Q: The target is a response regulatory domain-containing protein from Mesangiospermae: MGSGGFSSGSSSMASLMENGDHVPHVLAVDDNIIDRKLIEKLLQKSSCKVTTAENGPRALEFLGLGDHDRLNSLEGNISKVNLIITDYCMPGMTGYDLLKKIKESSVMKEVPVVIMSSENVPTRINKCLEEGAQMFMLKPLKQSDIKRLRCHLVNSRG

The starting minibinder is: MSEEEEIVSFLEKEMKKPGRVIRFVVEDPDNPNIRYEYKLEGGELWRIINEGGKVTEEKITAREFAESILFAMRFDYEEIEVE

Predicted complex (target, then binder):
Amino acid sequence: MGSGGFSSGSSSMASLMENGDHVPHVLAVDDNIIDRKLIEKLLQKSSCKVTTAENGPRALEFLGLGDHDRLNSLEGNISKVNLIITDYCMPGMTGYDLLKKIKESSVMKEVPVVIMSSENVPTRINKCLEEGAQMFMLKPLKQSDIKRLRCHLVNSRG
Amino acid sequence: MSEEEEIVSFLEKEMKKPGRVIRFVVEDPDNPNIRYEYKLEGGELWRIINEGGKVTEEKITAREFAESILFAMRFDYEEIEVE
């Protein structure tokens, strides 16, 4: 049973959703503000709602997986997030560490996680994919990369 | 704080870290022979312009870096969408 309806208020984006009532929500995690702004702009242009986090711990807090250990510690519930995209190289908690934390959660393990990196290191790529990452992408991201993400999301919503 | 001010603040902090390197590369969407590189290296901010193999390097301020990156992001973003 789908929610019918055309999203009002964003006429320039009227052709973006096939069912017209759902805007994908992406959590983007990157400690480099320049790269964080780039991905945010690319996602917004592709009609995604974007939340950004500057590090792994902040991302976990947003997801309800922070130090409190309880899903209700931040207003009781997790914001509905359709995709998490994170940089690999971040101080303290890497994108790989963040990926593992997300996949350990019974609530969040089904949310696709995409890893970004400036480095094409095959062993790193394979390790992330084996731990459940949906995709691995090389920075700088381009709009075509975002289209691949959105195509995958739309196809999986059945 | 504006996006420009956030980037300036970030850059000024990173410029003080020994050995910090940041690199951002943008292709000119209107001219494929022109490529821009913005980098932090050795505590200095640089704009490197490559025009068909001719390279010009210039030192720039954090504000110039931030403005250029934000403009380049908008420029690339629009060209990538035109298919």

A: All structures and binding changes here are computed predictions, not measurements.

Q: The first step is I69→E, in the binder's second helix. Stronger binder, weaker binder, or no change?

A: A weaker binder, by prediction. A hydrophobic side chain becomes acidic, but neither version docks reliably, so contacts cannot explain the loss. The starting design remains the template, the best design so far, on which each replacement is made.

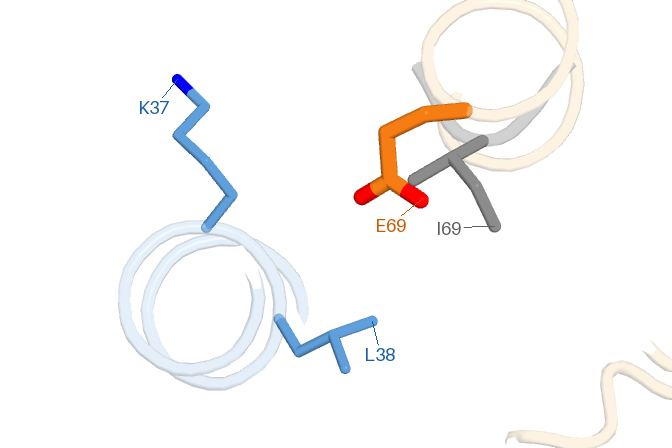
I69→E near target K37 and L38, with the old side chain gray, the new one orange and target residues blue. Throughout, dashed lines are the polar contacts of just the one model drawn; the text goes by what most predictions agree on, which may be fewer bonds.

Q: Are E6→Y and I7→L, together in the first helix, worth keeping?

A: No, predicted binding declines. One trades a charge for an aromatic ring and the other moves a side-chain branch. With no dependable pose, this step cannot separate their effects.

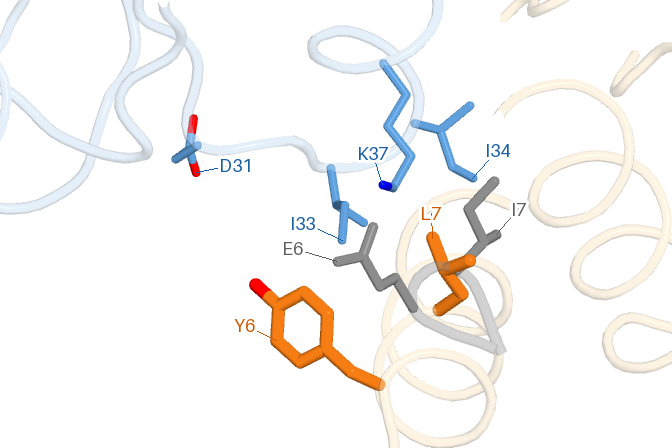
E6→Y and I7→L with target D31, I33, I34 and K37.

Q: Up, down, or flat after M73→E, in the second helix?

A: Flat, as modelled, so the template stays. Flexible, nonpolar methionine gives way to an acid, and the binder's placement remains uncertain.

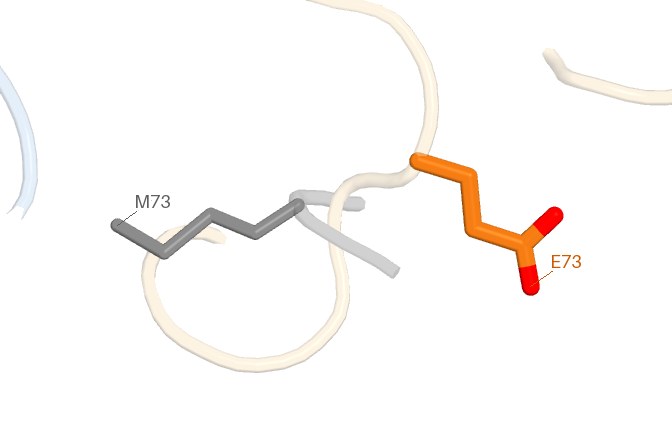
M73→E, with no target residue close enough to draw.

Q: How would you class E3→R with I7→M, in the first helix?

A: As a weaker predicted binder. The pair reverses a charge and swaps a branched side chain for a floppier one, but there is no trustworthy interface to show which matters.

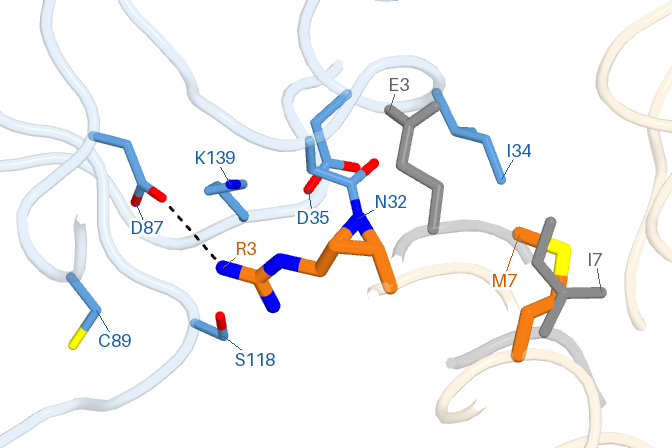
E3→R and I7→M with target residues including N32, I34 and D35.

Q: Would I80→Y with E81→D, in the fifth strand, be worth adopting?

A: Not especially; computed binding barely changes. Adding a ring and shortening the neighbouring acid leaves the docking unresolved.

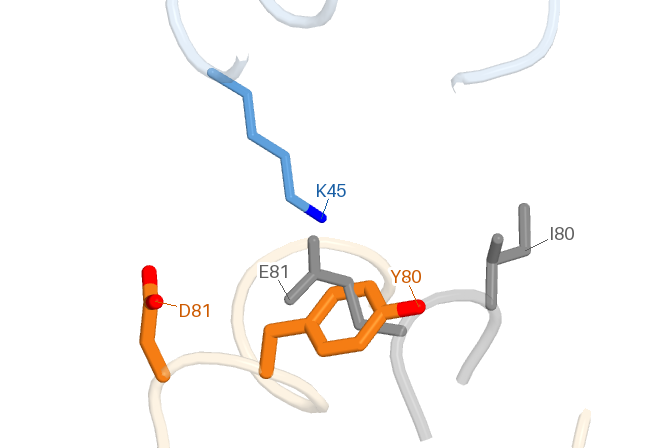
I80→Y and E81→D with target K45.

Q: Which way does binding go with I7→L alone?

A: Down, in the prediction, even without E6→Y. Leucine matches isoleucine in size, so shape may matter at this first-helix position, though no reliable contacts confirm that.

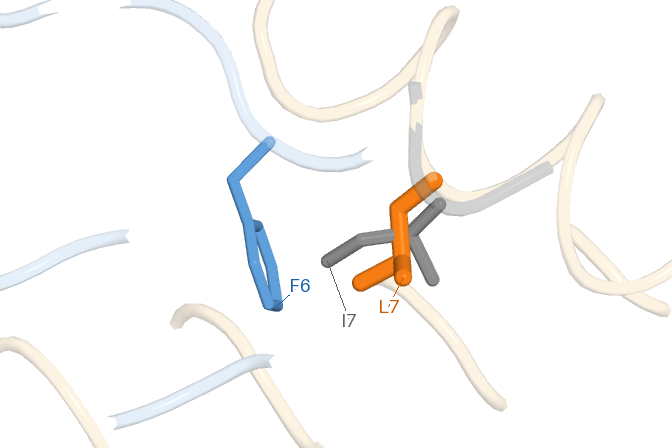
I7→L with target F6.

Q: Next door, is E6→Q stronger, weaker, or unchanged?

A: Essentially unchanged in predicted binding. Glutamine keeps the length and drops the charge, and the binder still has no settled position.

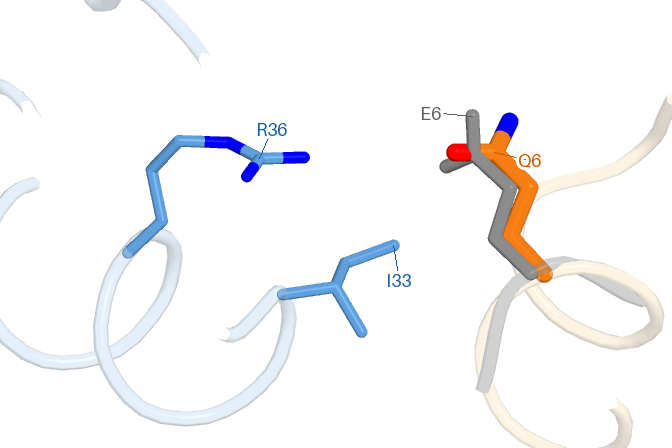
E6→Q with target I33 and R36.

Q: Is E6→I in the first helix worth keeping alongside I80→D in the fifth strand?

A: No, modelled binding falls. Aspartate generally suits strands poorly, which might contribute, but neither replacement is isolated and the contacts are uncertain.

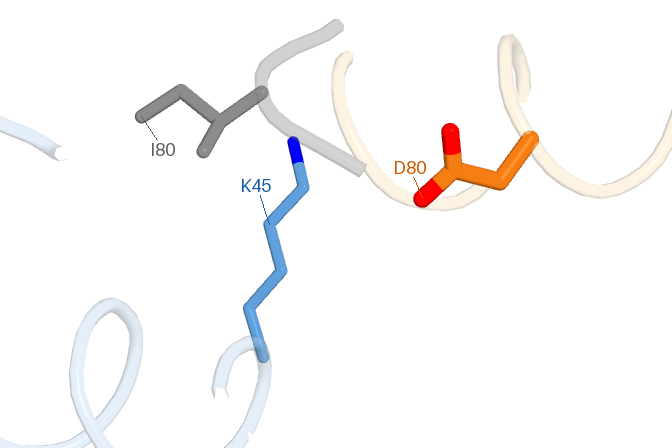
I80→D with target K45.

Q: Up, down, or flat for V25→F in the first strand with Y77→L in a loop?

A: Flat, by prediction, although a credible pose appears where the template has none. Binder F25 rests against target P140, while binder L77 only grazes target K41, L42, K45 and Q143. These contacts bring no clear advantage, so neither replacement is kept.

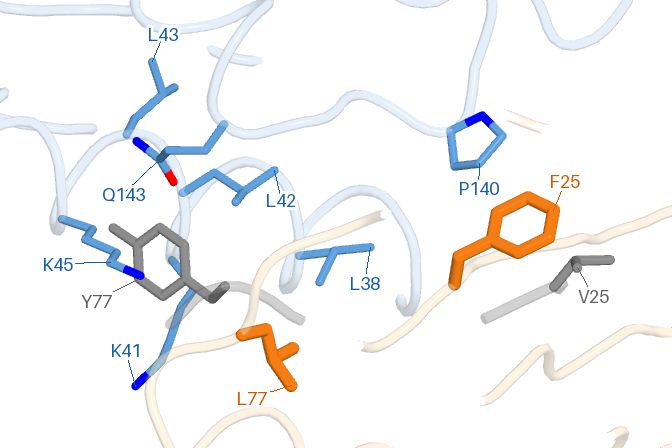
V25→F and Y77→L with target residues including K41, L42, K45, P140 and Q143.

Q: Where does I69→K in the second helix, with E83→R at the binder's end, belong?

A: Among the weaker predicted binders, with no firm pose to explain why. Both charges tried at binder position 69 accompany a decline, hinting that it prefers a nonpolar residue, though E83→R may contribute here.

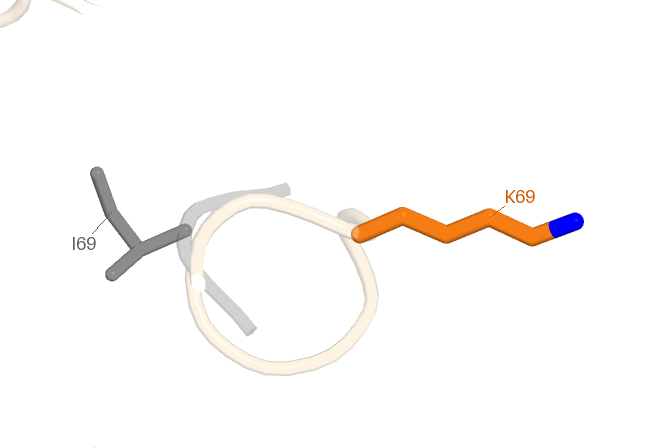
I69→K, with no target residue within drawing distance.

Q: Does E27→V, in the first strand, merit keeping?

A: Not particularly; expected binding is about the same. Valine generally favors strands, but the binder's placement stays unclear with either residue.

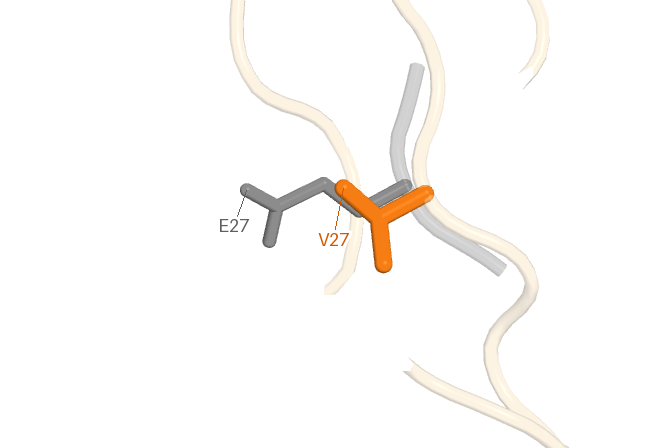
E27→V, with no target residue near enough to show.

Q: Which direction for L11→Y in the first helix plus M73→Q in the second?

A: Down, as computed. Both add polar groups to nonpolar positions, which could disturb packing, but the docking is too uncertain to tell.

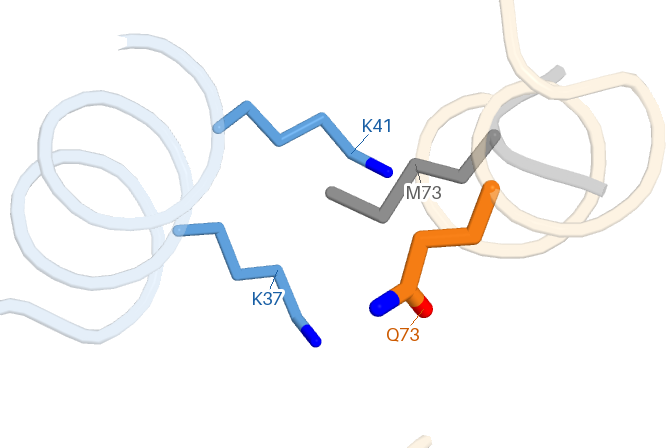
M73→Q with target K37 and K41.

Q: Stronger, weaker, or no change with V25→L, in the first strand?

A: No real change is predicted. The slightly larger hydrophobic side chain yields no well-defined complex, and the starting design is still the template.

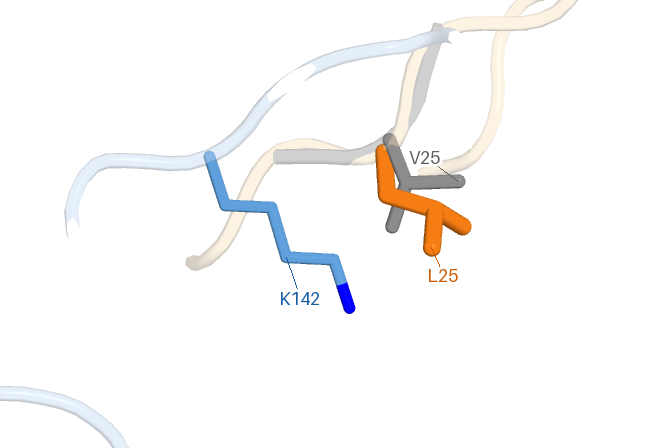
V25→L with target K142.

Q: Would you keep V26→Y in the first strand with E83→Q in the fifth?

A: Yes, predicted binding improves, and both enter the template. The previously unsettled binder now has a defined pose. Its Y26 makes no consistent target contact, and its Q83 only brushes target D35, K139 and P140. Removing an acid near target D35 might ease repulsion, or the tyrosine might act through the binder's fold, but these sparse contacts let neither take the credit.

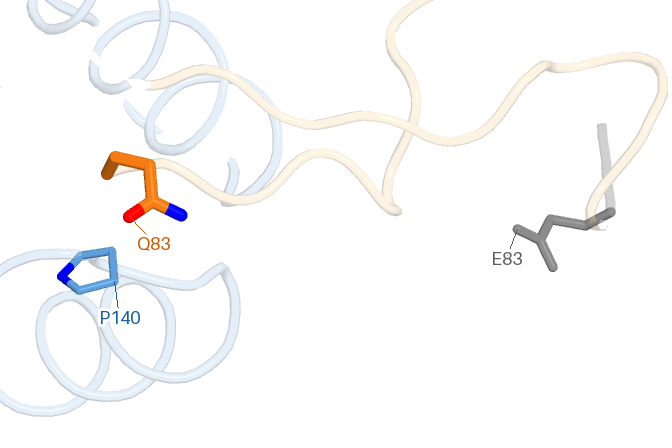
E83→Q with target P140.

Q: Up, down, or flat after F24→Y, in the first strand?

A: Up, by a large predicted margin, so it joins the template. Binder F24 lies against target L38. Tyrosine keeps that contact, adds packing against target I34 and hydrogen-bonds to target D35. The likely appeal is a ring that covers hydrophobic helix residues while its hydroxyl reaches a polar neighbour.

The pose also shifts: binder E6 now meets target I33, while binder V82 loses its packing against target L38 and its backbone hydrogen bond with target L141. The gain may therefore reflect more than one new bond.

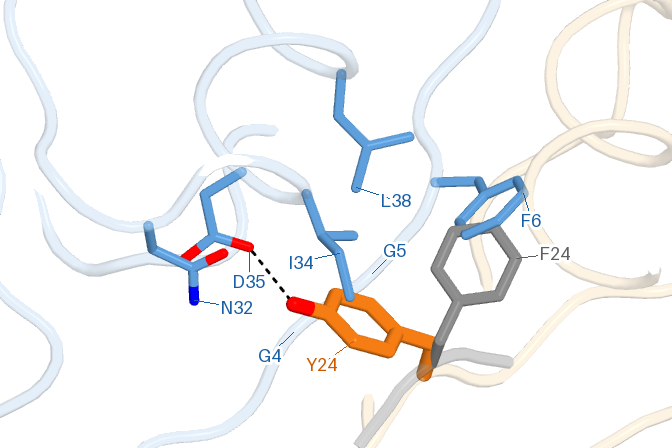
F24→Y with target residues including N32, I34, D35 and L38.

Q: How does the loop replacement E79→Y sort: stronger, weaker, or the same?

A: Stronger, as modelled, and it is carried forward. Binder E79 only skims target P140, whereas Y79 packs against target L38. The pose shifts again, bringing binder V82 onto target P140. An aromatic ring plausibly suits this nonpolar surface better than a carboxylate, which is costly to remove from water.

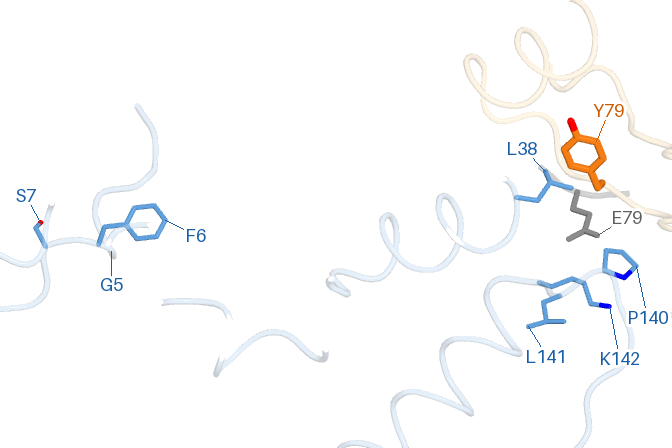
E79→Y with target residues including L38, P140, L141 and K142.

Q: Is I7→F, in the first helix, worth adopting?

A: No, predicted binding declines, and the template stands. Binder I7 sits against target I34 and K37. Phenylalanine retains both and adds target I33, while binder L11 gains contact with target I34. The added contacts do not explain the loss; perhaps the ring fits less comfortably than isoleucine.

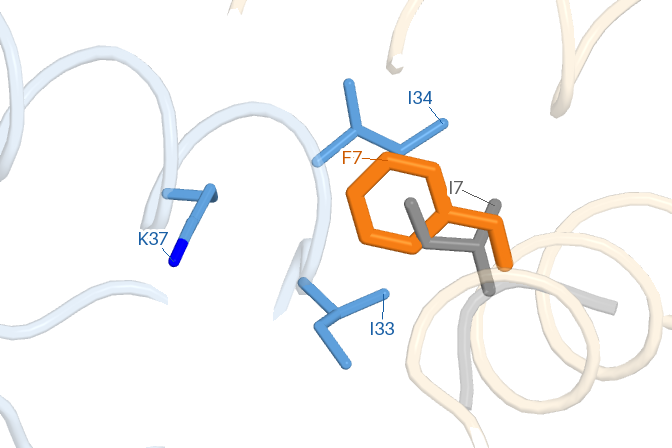
I7→F with target I33, I34 and K37.

Q: Which design ranks best overall?

A: The one carrying F24→Y, V26→Y, E79→Y and E83→Q, predicted to bind far better than the start, with a confidently modelled interface: MSEEEEIVSFLEKEMKKPGRVIRYVYEDPDNPNIRYEYKLEGGELWRIINEGGKVTEEKITAREFAESILFAMRFDYEYIEVQ

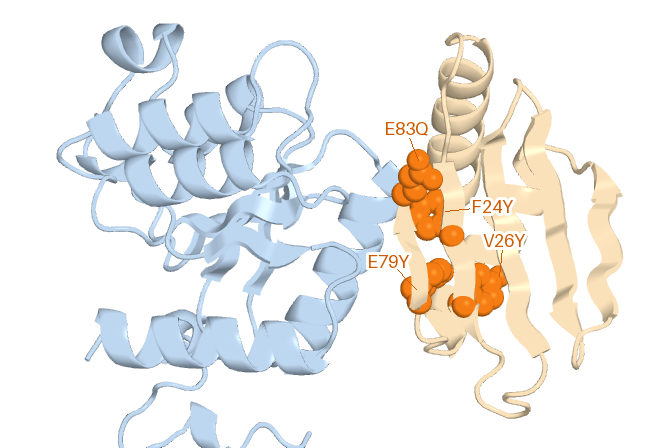
The whole complex, with the target pale blue, the binder pale orange and side chains that differ from the start as orange spheres.

Q: What does this target want from a binder?

A: The predictions favor nonpolar cover for target I33, I34, L38 and P140, with polar partners alongside. Tyrosine at binder position 24 supplies both: in the best design it packs against target I34, D35 and L38 and hydrogen-bonds to target N32 and D35.

Around it, the binder's aromatic F10 covers target N32, I33 and I34, and its Y79 covers target L38. Among the aliphatic residues, binder I7 meets target I34 and K37, and binder V82 meets target P140. Binder M73 lies against target K37 and L38, with a backbone hydrogen bond to target K41. Acids pair with the lysines: binder E3 and E6 form salt bridges with target K37, and binder D76 with target K41.

The predictions favor keeping isoleucine at binder position 7, since leucine and phenylalanine each fare worse, as does methionine in a paired replacement. They also caution against charge at binder position 69, though that evidence comes from designs without a reliable pose.